The target was adenylosuccinate synthetase from Amniota.

Its sequence: MTLTNVVLCSLALTKLDILDVLDEIKIGVAYKLGGKRIPYFPANQEILQKVEVEYETMPGWKTDTTGARKWEDLPPKAQNYIRCVENHVGVPVKWVGVGKSRESMIQLF

The starting antibody Fv, numbered sequentially along each chain: VH: QVHLEESGGGLVKPGGSLRLSCVASGFNYRVHDMSWIRQAPGKGLEWLSYIYYSGSPASNADSMKGRFTISRDNARSSLYLQVHSLRVEDTAVYYCARHFYYFNGNSGTLDHWGQGTLVTVSS VL: QSALTQPPSASGTPGQRVTISCSGSSSNIGAYDVHWYQQLPGTAPKLLIYSNNRRPSGVPDRFSGSRSGTSASLAISGLRSEDEADYYCAAAGEKIGSWVFGTGTKVTVL

Co-folded model of the target and the binder:
């Protein structure tokens, strides 16, 4: 018996505009235990208290994104942030939210 | 051990067509945008075409005028360039390259390239 | 659309510093990071510098880059005979996924 399972997932990145004012953005990219990267998040609470998060830091875009309605309206650093998230998570971002209303949801594909 | 391997080049007469292929291995192909770049003998690098990792959107350099069509098959980790109405000036080595994005940048980069496949257009 | 402008050649003796300029416009280098590629004779281009001044693993620290306004520069310090190659700058353009390459600089080691 051949079992084929294709899971088609996509992400919605909401509230991107909250990042607009930041000078720097910190992104947690890995977990560490005893200074070494670990492949998974531990379930044991005693071990969990010792886990450190490895951060990468990027400069913020310092630009108001709330008026953006399509990909091309986003600052280059915001575009790059979205693409990096996709690469790290392994799932495409379909929607980007830059405000409170439905009009501020940008559909990428 | 990221690897890209082009194929499908060869000798073709003006007005002919070819289908170039690029097979990817050693990385998660499904989340990387891809591009085709060419280099005519003794000349510089010329970007030709780009395709988003999901297959759409795609874009071409204005100079291609719809003669080139990029596509991909994510199940086979493969990239394609269909080239039509070939001219002598299309003689070049054709490379595929993957896009990779770093958080501390503001654009991707073409971080890995294949070895190239030679297309010769001659009567 | 338009290629980025580079000098066609540069040369130096072993141990010298060679600098390669790259000039663009507000729609490419003015907006996007600059990347540099090394192409040894008969080989595919290889990423040398990304995001203006960062080196991939395996690239020696004698290669350095910078970007200012609509221009960029690659410097090769401690020039060696194996550095004899063509060097290209590149940046994203206005269209989604578009790229603009420099005209290329042939570095000769005397």
């Amino acid at each position: 018996m051949t079992l084929t399972n294709v899971v088609l997932c996509s992400l919605a990145l909401t509230k991107l505009d909250i990042l607009d004012v930041l000078d720097e953005i910190k992104i947690g990219v890995a977990y560490k235990l005893g200074g070494k990267r670990i492949p998974y998040f531990p379930a044991n609470q005693e071990i969990l208290q010792k886990v450190e998060v490895e951060y990468e830091t990027m400069p913020g875009w310092k630009t108001d994104t709330t008026g953006a309605r399509k990909w091309e309206d986003l600052p280059p650093k915001a575009q790059n942030y979205i693409r990096c998230v996709e690469n790290h998570v392994g799932v495409p971002v379909k929607w980007v939210g830059v405000g409170k209303s439905r009009e501020s949801m940008i559909q990428l594909f | 051990q990221v690897h890209l391997e082009e194929s499908g080049g060869g000798l073709v007469k003006p007005g002919g067509s070819l289908r170039l292929s690029c097979v990817a291995s050693g990385f998660n192909y499904r989340v990387h945008d891809m591009s085709w770049i060419r280099q005519a003998p003794g000349k510089g690098l010329e970007w030709l075409s780009y395709i988003y990792y999901s297959g759409s959107p795609a874009s071409n350099a204005d100079s291609m005028k719809g003669r080139f069509t990029i596509s991909r098959d994510n199940a086979r980790s493969s990239l394609y360039l269909q080239v039509h109405s070939l001219r002598v000036e299309d003689t070049a080595v054709y490379y595929c390259a993957r896009h990779f994005y770093y958080f501390n940048g503001n654009s991707g980069t073409l971080d890995h390239w294949g070895q190239g496949t030679l297309v010769t257009v001659s009567s | 659309q338009s290629a980025l402008t580079q000098p066609p050649s540069a040369s130096g003796t072993p141990g010298q510093r060679v600098t390669i300029s790259c000039s663009g416009s507000s729609s490419n280098i003015g907006a996007y990071d600059v990347h540099w590629y090394q192409q040894l004779p008969g080989t595919a281009p290889k990423l040398l510098i990304y995001s203006n001044n960062r080196r991939p693993s395996g690239v020696p620290d004698r290669f350095s880059g910078s970007r200012s306004g609509t221009s960029a520069s690659l410097a090769i310090s401690g020039l060696r005979s194996e550095d004899e190659a063509d060097y290209y700058c590149a940046a994203a353009g206005e269209k989604i996924g578009s790229w603009v390459f420099g005209t290329g600089t042939k570095v000769t080691v005397l």

Every structure and effect on binding here came from a prediction model, not a laboratory measurement.

## Mutant 1: light 32

We begin with light Tyr32Met, which replaced a ring resting against target Pro76. The variant brought no predicted gain and no loss, so the starting design remained the incumbent. Methionine found no lasting contact, which suggests that the ring had contributed little.

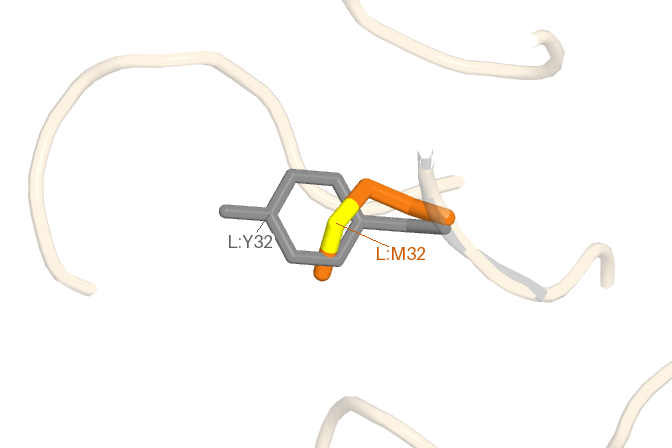
Light Tyr32Met, with the old binder overlaid on the new pose: old side chains are gray, new ones orange, and target residues, when near enough to draw, blue. These views use one predicted model apiece and draw its polar contacts as dashes; the text follows the consensus of the predictions, so the two can differ.

## Mutant 2: heavy 52, light 32

Next came heavy Tyr52Phe with light Tyr32Asn. The heavy tyrosine had leaned on target Arg83 and hydrogen-bonded to Glu86, while the light one touched target Pro76. What the pair produced was tighter predicted binding, and it became the incumbent.

Lacking the hydroxyl, Phe52 lost the hydrogen bond and only grazed target Arg83, and light Asn32 held nothing steadily. These contacts do not explain the gain, and neither mutation can take the credit alone.

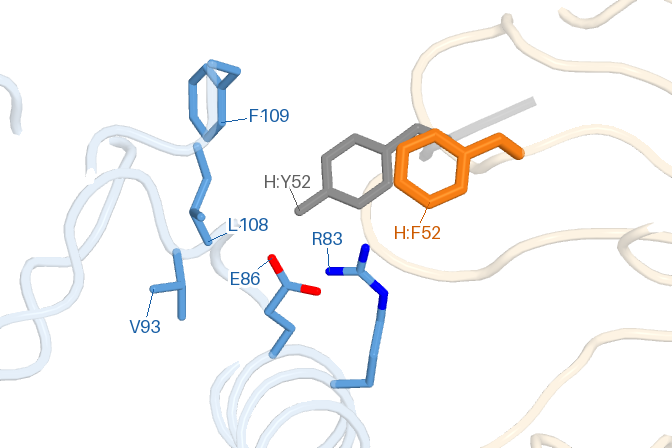
Heavy Tyr52Phe beside target Arg83, Glu86 and Phe109.

## Mutant 3: heavy 103

Heavy Phe103Arg changed a CDR-H3 ring that sat among target Ile27, Glu56, Met58, Tyr81, Cys84 and His88. Carrying it, the binder was severely impaired in predicted binding, and the incumbent stayed. The model could not place the antibody reliably. Probably this largely nonpolar pocket could not repay the cost of burying a charge.

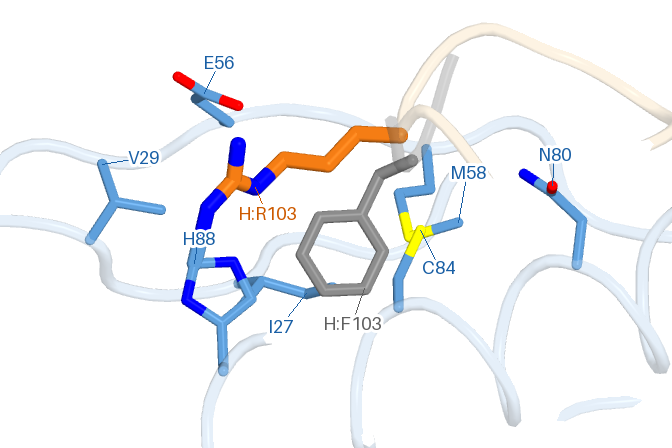
Heavy Phe103Arg among target Ile27, Met58, Cys84 and His88.

## Mutant 4: heavy 100

Heavy Phe100Trp enlarged a ring lying against Asn87 and His88 on a target helix. This variant was one to drop, predicted to bind far worse. No trustworthy pose emerged, so we can only infer that the bulkier indole did not fit there.

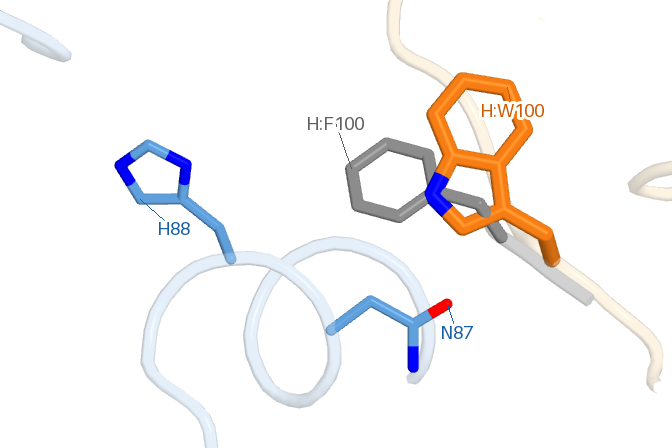
Heavy Phe100Trp next to target Asn87 and His88.

## Mutant 5: heavy 103

Now consider the same enlargement, heavy Phe103Trp, in the pocket around target Ile27, Met58 and Cys84. What it produced was tighter predicted binding, and it was carried forward.

Tryptophan kept all the phenylalanine's partners, including a backbone hydrogen bond to target Asn80, and also reached target Val85. The pocket apparently had room for more nonpolar surface.

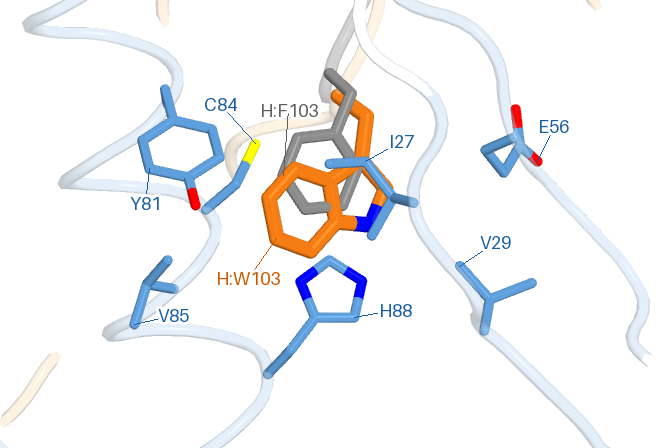
Heavy Phe103Trp among target Ile27, Tyr81, Cys84, Val85 and His88.

## Mutant 6: light 97

Light Gly97Asn added a side chain at a CDR-L3 position with no stable hold on the target. Carrying it, the binder was essentially unchanged in predicted binding, and the incumbent stood. The asparagine found no partner either. Heavy Tyr101 gained a hydrogen bond to target Arg83, without evident benefit.

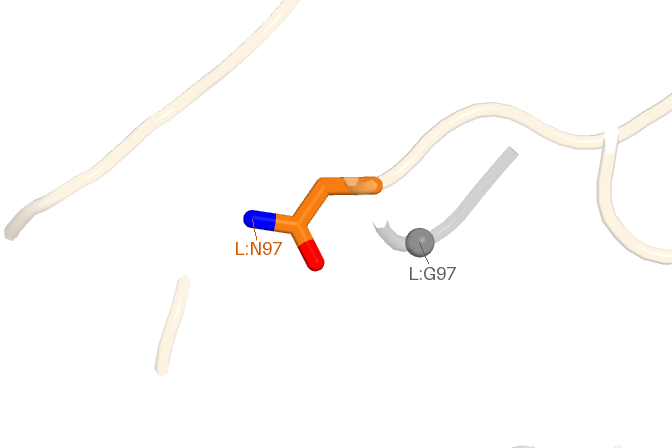
Light Gly97Asn, with no target residue near enough to draw.

## Mutant 7: heavy 53 and 103

Heavy Tyr53Arg came with the reversion heavy Trp103Phe. Tyr53 had hydrogen-bonded to target Glu86 and rested on Pro92, while Trp103 filled the pocket. The variant was a drop, modelled to bind worse.

Arg53 formed a salt bridge with target Glu86 and a hydrogen bond to the Val93 backbone, but sat near the like charge of target Arg83. Phe103 no longer reached target Tyr81 or Val85. Given the previous comparison of these rings, the reversion could account for the loss, leaving arginine's role uncertain.

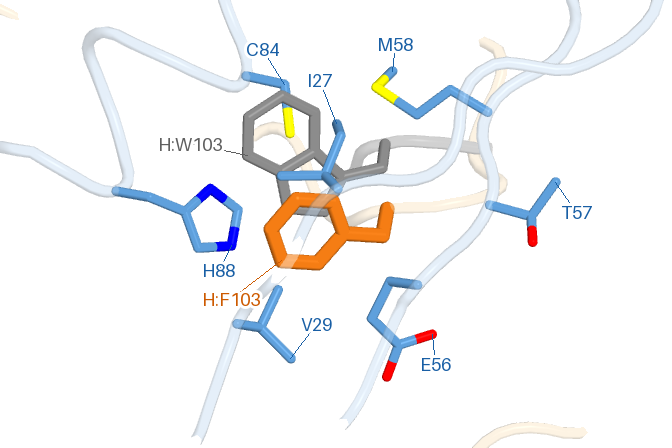
Heavy Trp103Phe among target Ile27, Val29, Met58 and His88.

## Mutant 8: heavy 31 and 52

Here heavy Val31Arg was paired with heavy Phe52Leu. The valine had nestled against target Glu86, Gly90, Val91 and Pro92, and the phenylalanine against target Arg83. What they produced was weaker predicted binding, and neither was kept.

Arg31 hydrogen-bonded to the target Gly90 backbone but packed only against Pro92, while Leu52 moved to target Trp71. Heavy Asn28 and His32 also lost contacts. A compact residue at heavy 31 may suit this target loop better, though either mutation could be responsible.

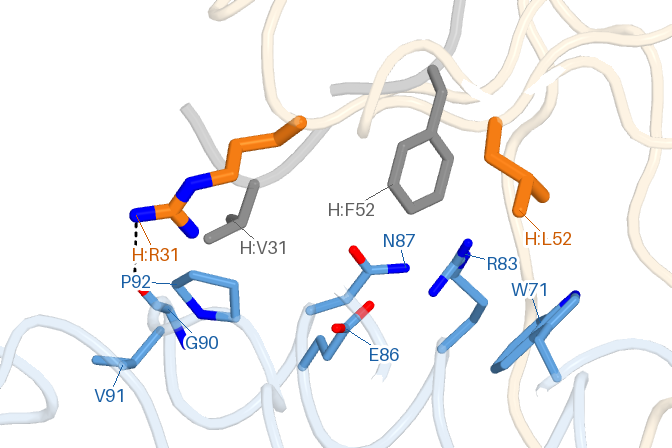
Heavy Val31Arg and Phe52Leu with target Trp71, Arg83, Gly90 and Pro92.

## Mutant 9: heavy 53 and 104

Heavy Tyr53Arg returned, this time with heavy Asn104Trp. The tyrosine had engaged target Glu86 and Pro92, while the asparagine only skimmed the target strand from Glu56 to Pro59. Carrying both, the binder was impaired in predicted binding, and the incumbent held.

Arg53 again bridged to target Glu86 close to Arg83. Trp104 lay along the strand and bonded to the target Thr57 backbone, but heavy Trp103 lost its backbone bond to target Asn80. Charge repulsion or a displaced CDR-H3 may have outweighed the added contacts.

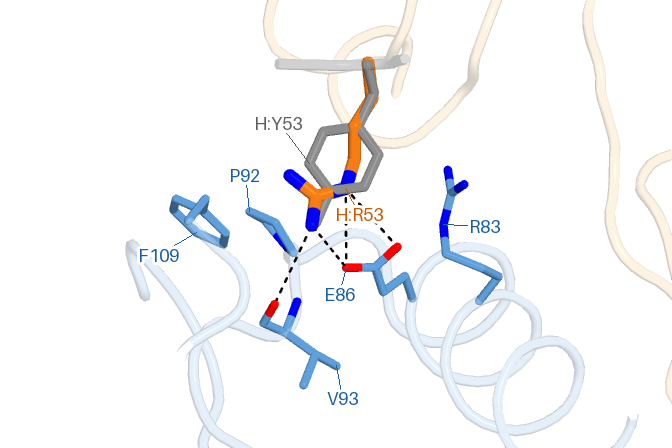
Heavy Tyr53Arg beside target Arg83, Glu86, Val93 and Phe109.

## Mutant 10: heavy 101 and 106

Heavy Tyr101Pro and heavy Asn106His both altered CDR-H3. Tyr101 had covered target Arg83 and Cys84, with its backbone bonded to Asn87, whereas Asn106 merely brushed target Asn80. This variant was discarded, predicted to bind far worse.

The model settled on no dependable pose. Proline removes both the aromatic ring and the backbone NH, and it constrains the loop, making it the likelier culprit, although it was not tested alone.

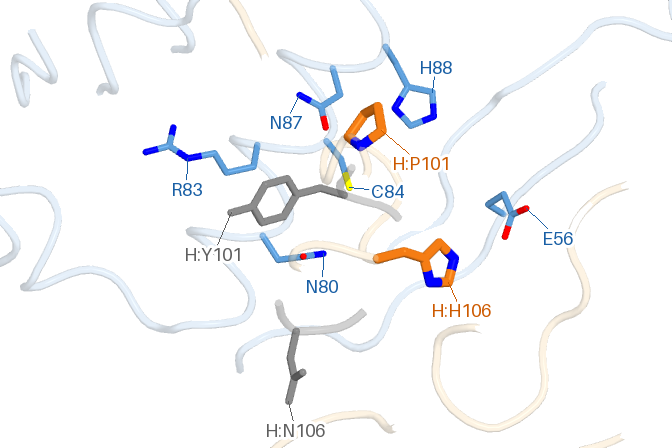
Heavy Tyr101Pro and Asn106His overlaid on the earlier pose, with target Asn80, Arg83, Cys84 and Asn87.

## Mutant 11: heavy 102

Heavy Tyr102Ser shrank a residue whose contact with target Asn80 ran through its backbone. What it produced was weaker predicted binding, so tyrosine stayed.

Serine preserved that hydrogen bond, but neighbouring heavy Trp103 lost its own to Asn80. The ring may therefore have helped by shaping the loop.

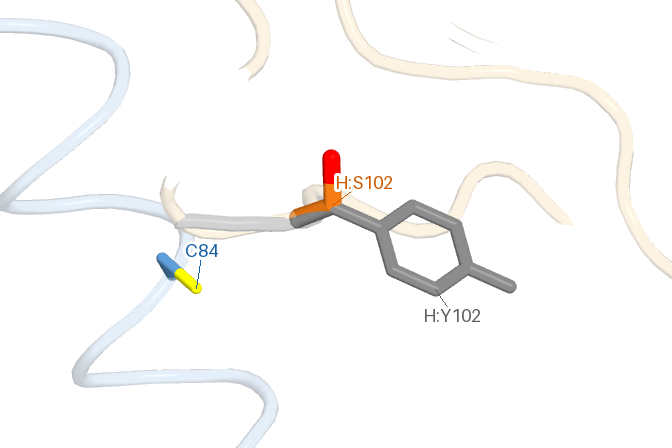
Heavy Tyr102Ser near target Cys84.

## Mutant 12: heavy 53 and 110, light 97

This mutant combined heavy Tyr53Lys, heavy Leu110Phe and light Gly97Asn. Of the old residues, only Tyr53 had steadily touched the target, at Glu86 and Pro92. Carrying all three, the binder was improved in predicted binding and became the incumbent.

Lys53 made a salt bridge with target Glu86, bonded to the Val93 backbone and lay against Leu108 and Phe109. Light Asn97 and heavy Tyr50 now hydrogen-bonded to target Arg83, while heavy Phe52 shifted to target Trp71. Heavy Phe110 had no stable contact.

Lysine is a tempting explanation, but arginine had made the same salt bridge in losing mutants, and Asn97 had been neutral alone. The credit belongs to the combination.

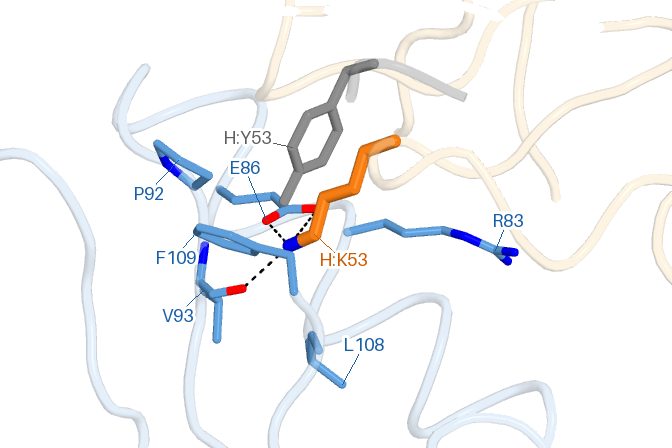
Heavy Tyr53Lys with target Glu86, Val93, Leu108 and Phe109.

## Mutant 13: heavy 33

Heavy Asp33Asn neutralized a CDR-H1 residue that formed a salt bridge with target Arg83. The variant was one to drop, computed to bind far worse.

Asparagine scarcely reached Arg83, and heavy Tyr50 lost its bond to that arginine too. Since the side chain's size hardly changed, the negative charge was probably what mattered.

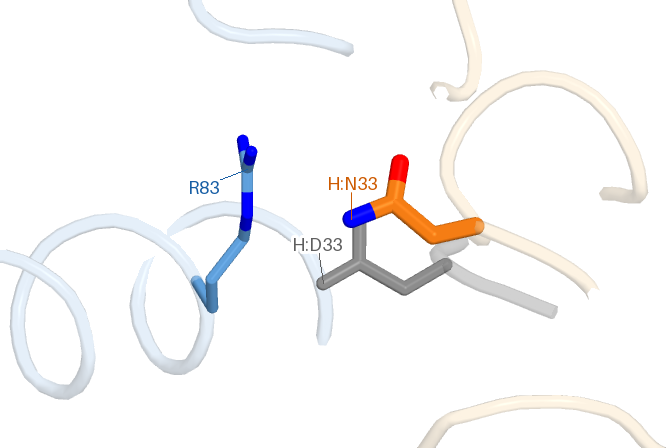
Heavy Asp33Asn beside target Arg83.

## Mutant 14: heavy 31, 53 and 103

Heavy Val31Thr, Lys53Arg and Trp103Pro arrived together. The old residues had held the target's Gly90 to Pro92 loop, its Glu86 and its nonpolar pocket, respectively. What the trio produced was much weaker predicted binding, and it was set aside.

The antibody adopted a different pose. Thr31 lost steady contact, Arg53 bonded to target Asn87, and Pro103 just grazed target Glu56. Emptying the pocket is a plausible cause, though the effects cannot be separated.

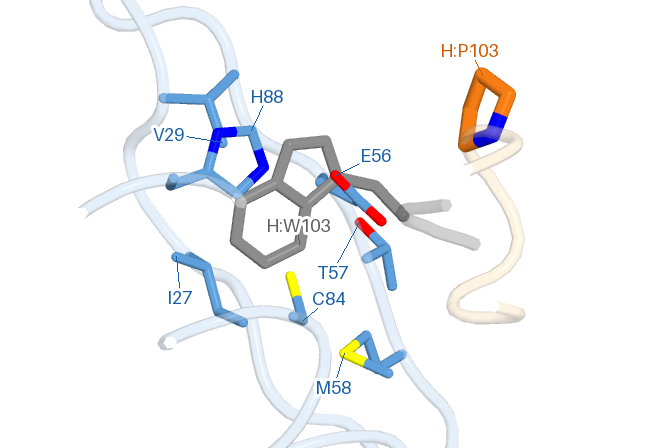
Heavy Trp103Pro with target Ile27, Glu56, Met58 and His88.

## Mutant 15: heavy 52 and 54

In CDR-H2, heavy Phe52Leu and heavy Ser54Asp replaced residues resting on target Trp71 and Phe109, respectively. Carrying them, the binder was greatly impaired in predicted binding, and the incumbent remained.

Leu52 only brushed target Arg83, Asp54 found no partner, and heavy Lys53 came away from target Leu108 and Phe109. A carboxylate may have been unwelcome beside that nonpolar patch, or leucine a poor substitute for the ring.

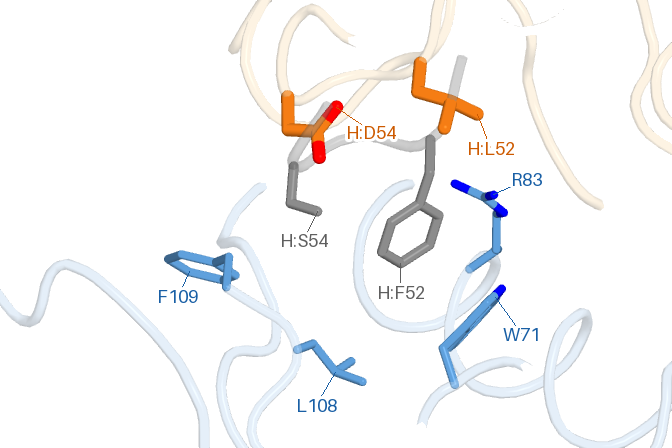
Heavy Phe52Leu and Ser54Asp with target Trp71, Arg83, Leu108 and Phe109.

## Mutant 16: heavy 52 and 100

Heavy Phe52Tyr restored a hydroxyl to the ring touching target Trp71, and heavy Phe100Asn replaced the ring on target Asn87 and His88. This variant was a drop, expected to bind far worse.

The pose shifted. Tyr52 bonded to target Glu86 and the Val93 backbone, but Asn100 hardly met target Asn87, and heavy Asn28 and Val31 lost contacts. Together with the tryptophan result, this hints that heavy 100 needed a ring of phenylalanine's size, although Tyr52 may share the blame.

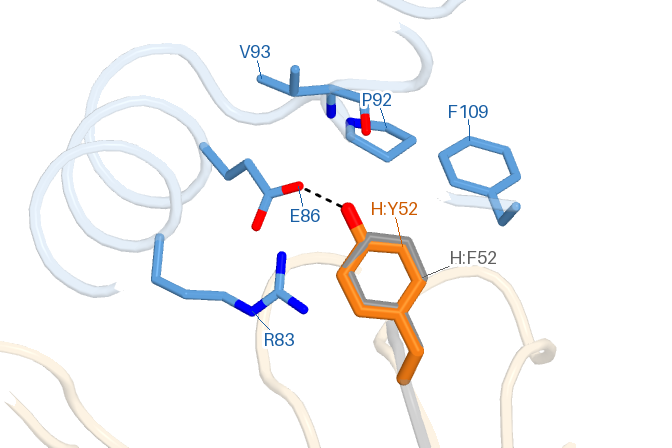
Heavy Phe52Tyr, with the old binder overlaid on the new pose, near target Arg83, Glu86 and Val93.

## Mutant 17: heavy 31 and 102

Heavy Val31Ile was combined with heavy Tyr102Arg. The valine had fitted against target Glu86 and Gly90 to Pro92, while the tyrosine lightly touched target Met58, Cys84 and His88. What they produced was weaker predicted binding, so neither was retained.

Ile31 gained a backbone bond to target Asn87 but lost Val91. Arg102 kept the same faint contacts, while heavy Trp103 lost target Val85. As with serine, replacing Tyr102 may have unsettled its neighbour, though isoleucine could also have contributed.

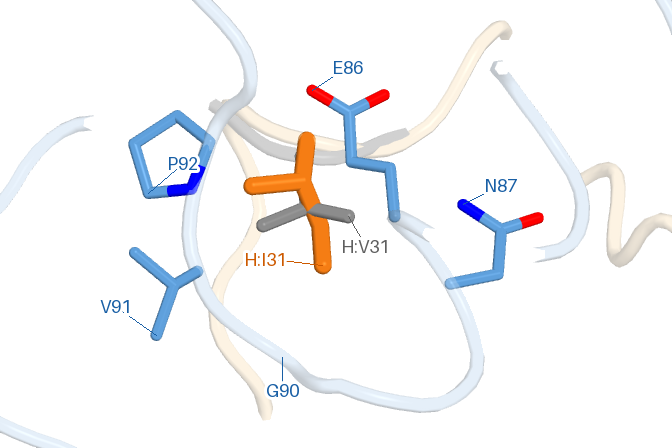
Heavy Val31Ile beside target Glu86, Asn87, Gly90, Val91 and Pro92.

## What the predictions favored

The best design was mutant 12, predicted to bind far better than the start. It carried heavy Tyr52Phe, Tyr53Lys, Phe103Trp and Leu110Phe, with light Tyr32Asn and Gly97Asn.

Its sequence: VH: QVHLEESGGGLVKPGGSLRLSCVASGFNYRVHDMSWIRQAPGKGLEWLSYIFKSGSPASNADSMKGRFTISRDNARSSLYLQVHSLRVEDTAVYYCARHFYYWNGNSGTFDHWGQGTLVTVSS VL: QSALTQPPSASGTPGQRVTISCSGSSSNIGANDVHWYQQLPGTAPKLLIYSNNRRPSGVPDRFSGSRSGTSASLAISGLRSEDEADYYCAAAGEKINSWVFGTGTKVTVL

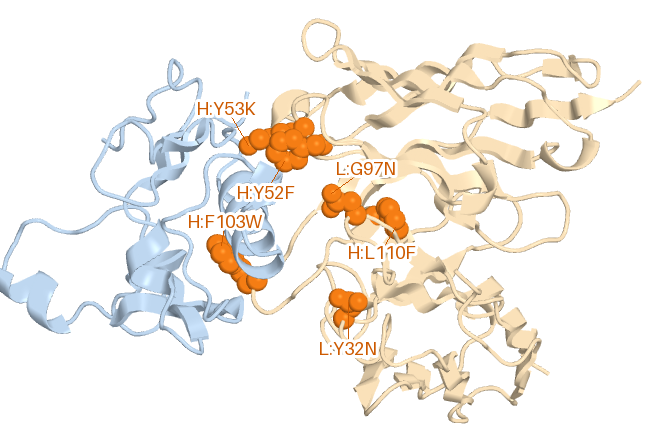
The final complex, with the target pale blue, the binder pale orange and the side chains that differ from the start as orange spheres.

So what did this target want? Most clearly, the predictions favored a large aromatic at heavy 103, tryptophan over phenylalanine, to fill the nonpolar pocket. They also favored a negative charge at heavy 33 facing target Arg83, phenylalanine at heavy 100 against the helix, and tyrosine at heavy 102, probably as loop support.

With less certainty, because these changes came in groups, they favored compact valine at heavy 31, aromatic rings at heavy 52 and 101, and lysine at heavy 53 facing target Glu86.

The things to avoid were arginine at heavy 103, extra bulk at heavy 100 and a neutralized heavy 33, and probably also proline at heavy 101 or 103 and an acid at heavy 54. New contacts at the edges did not pay, in these predictions, when they came with a disturbed CDR-H3.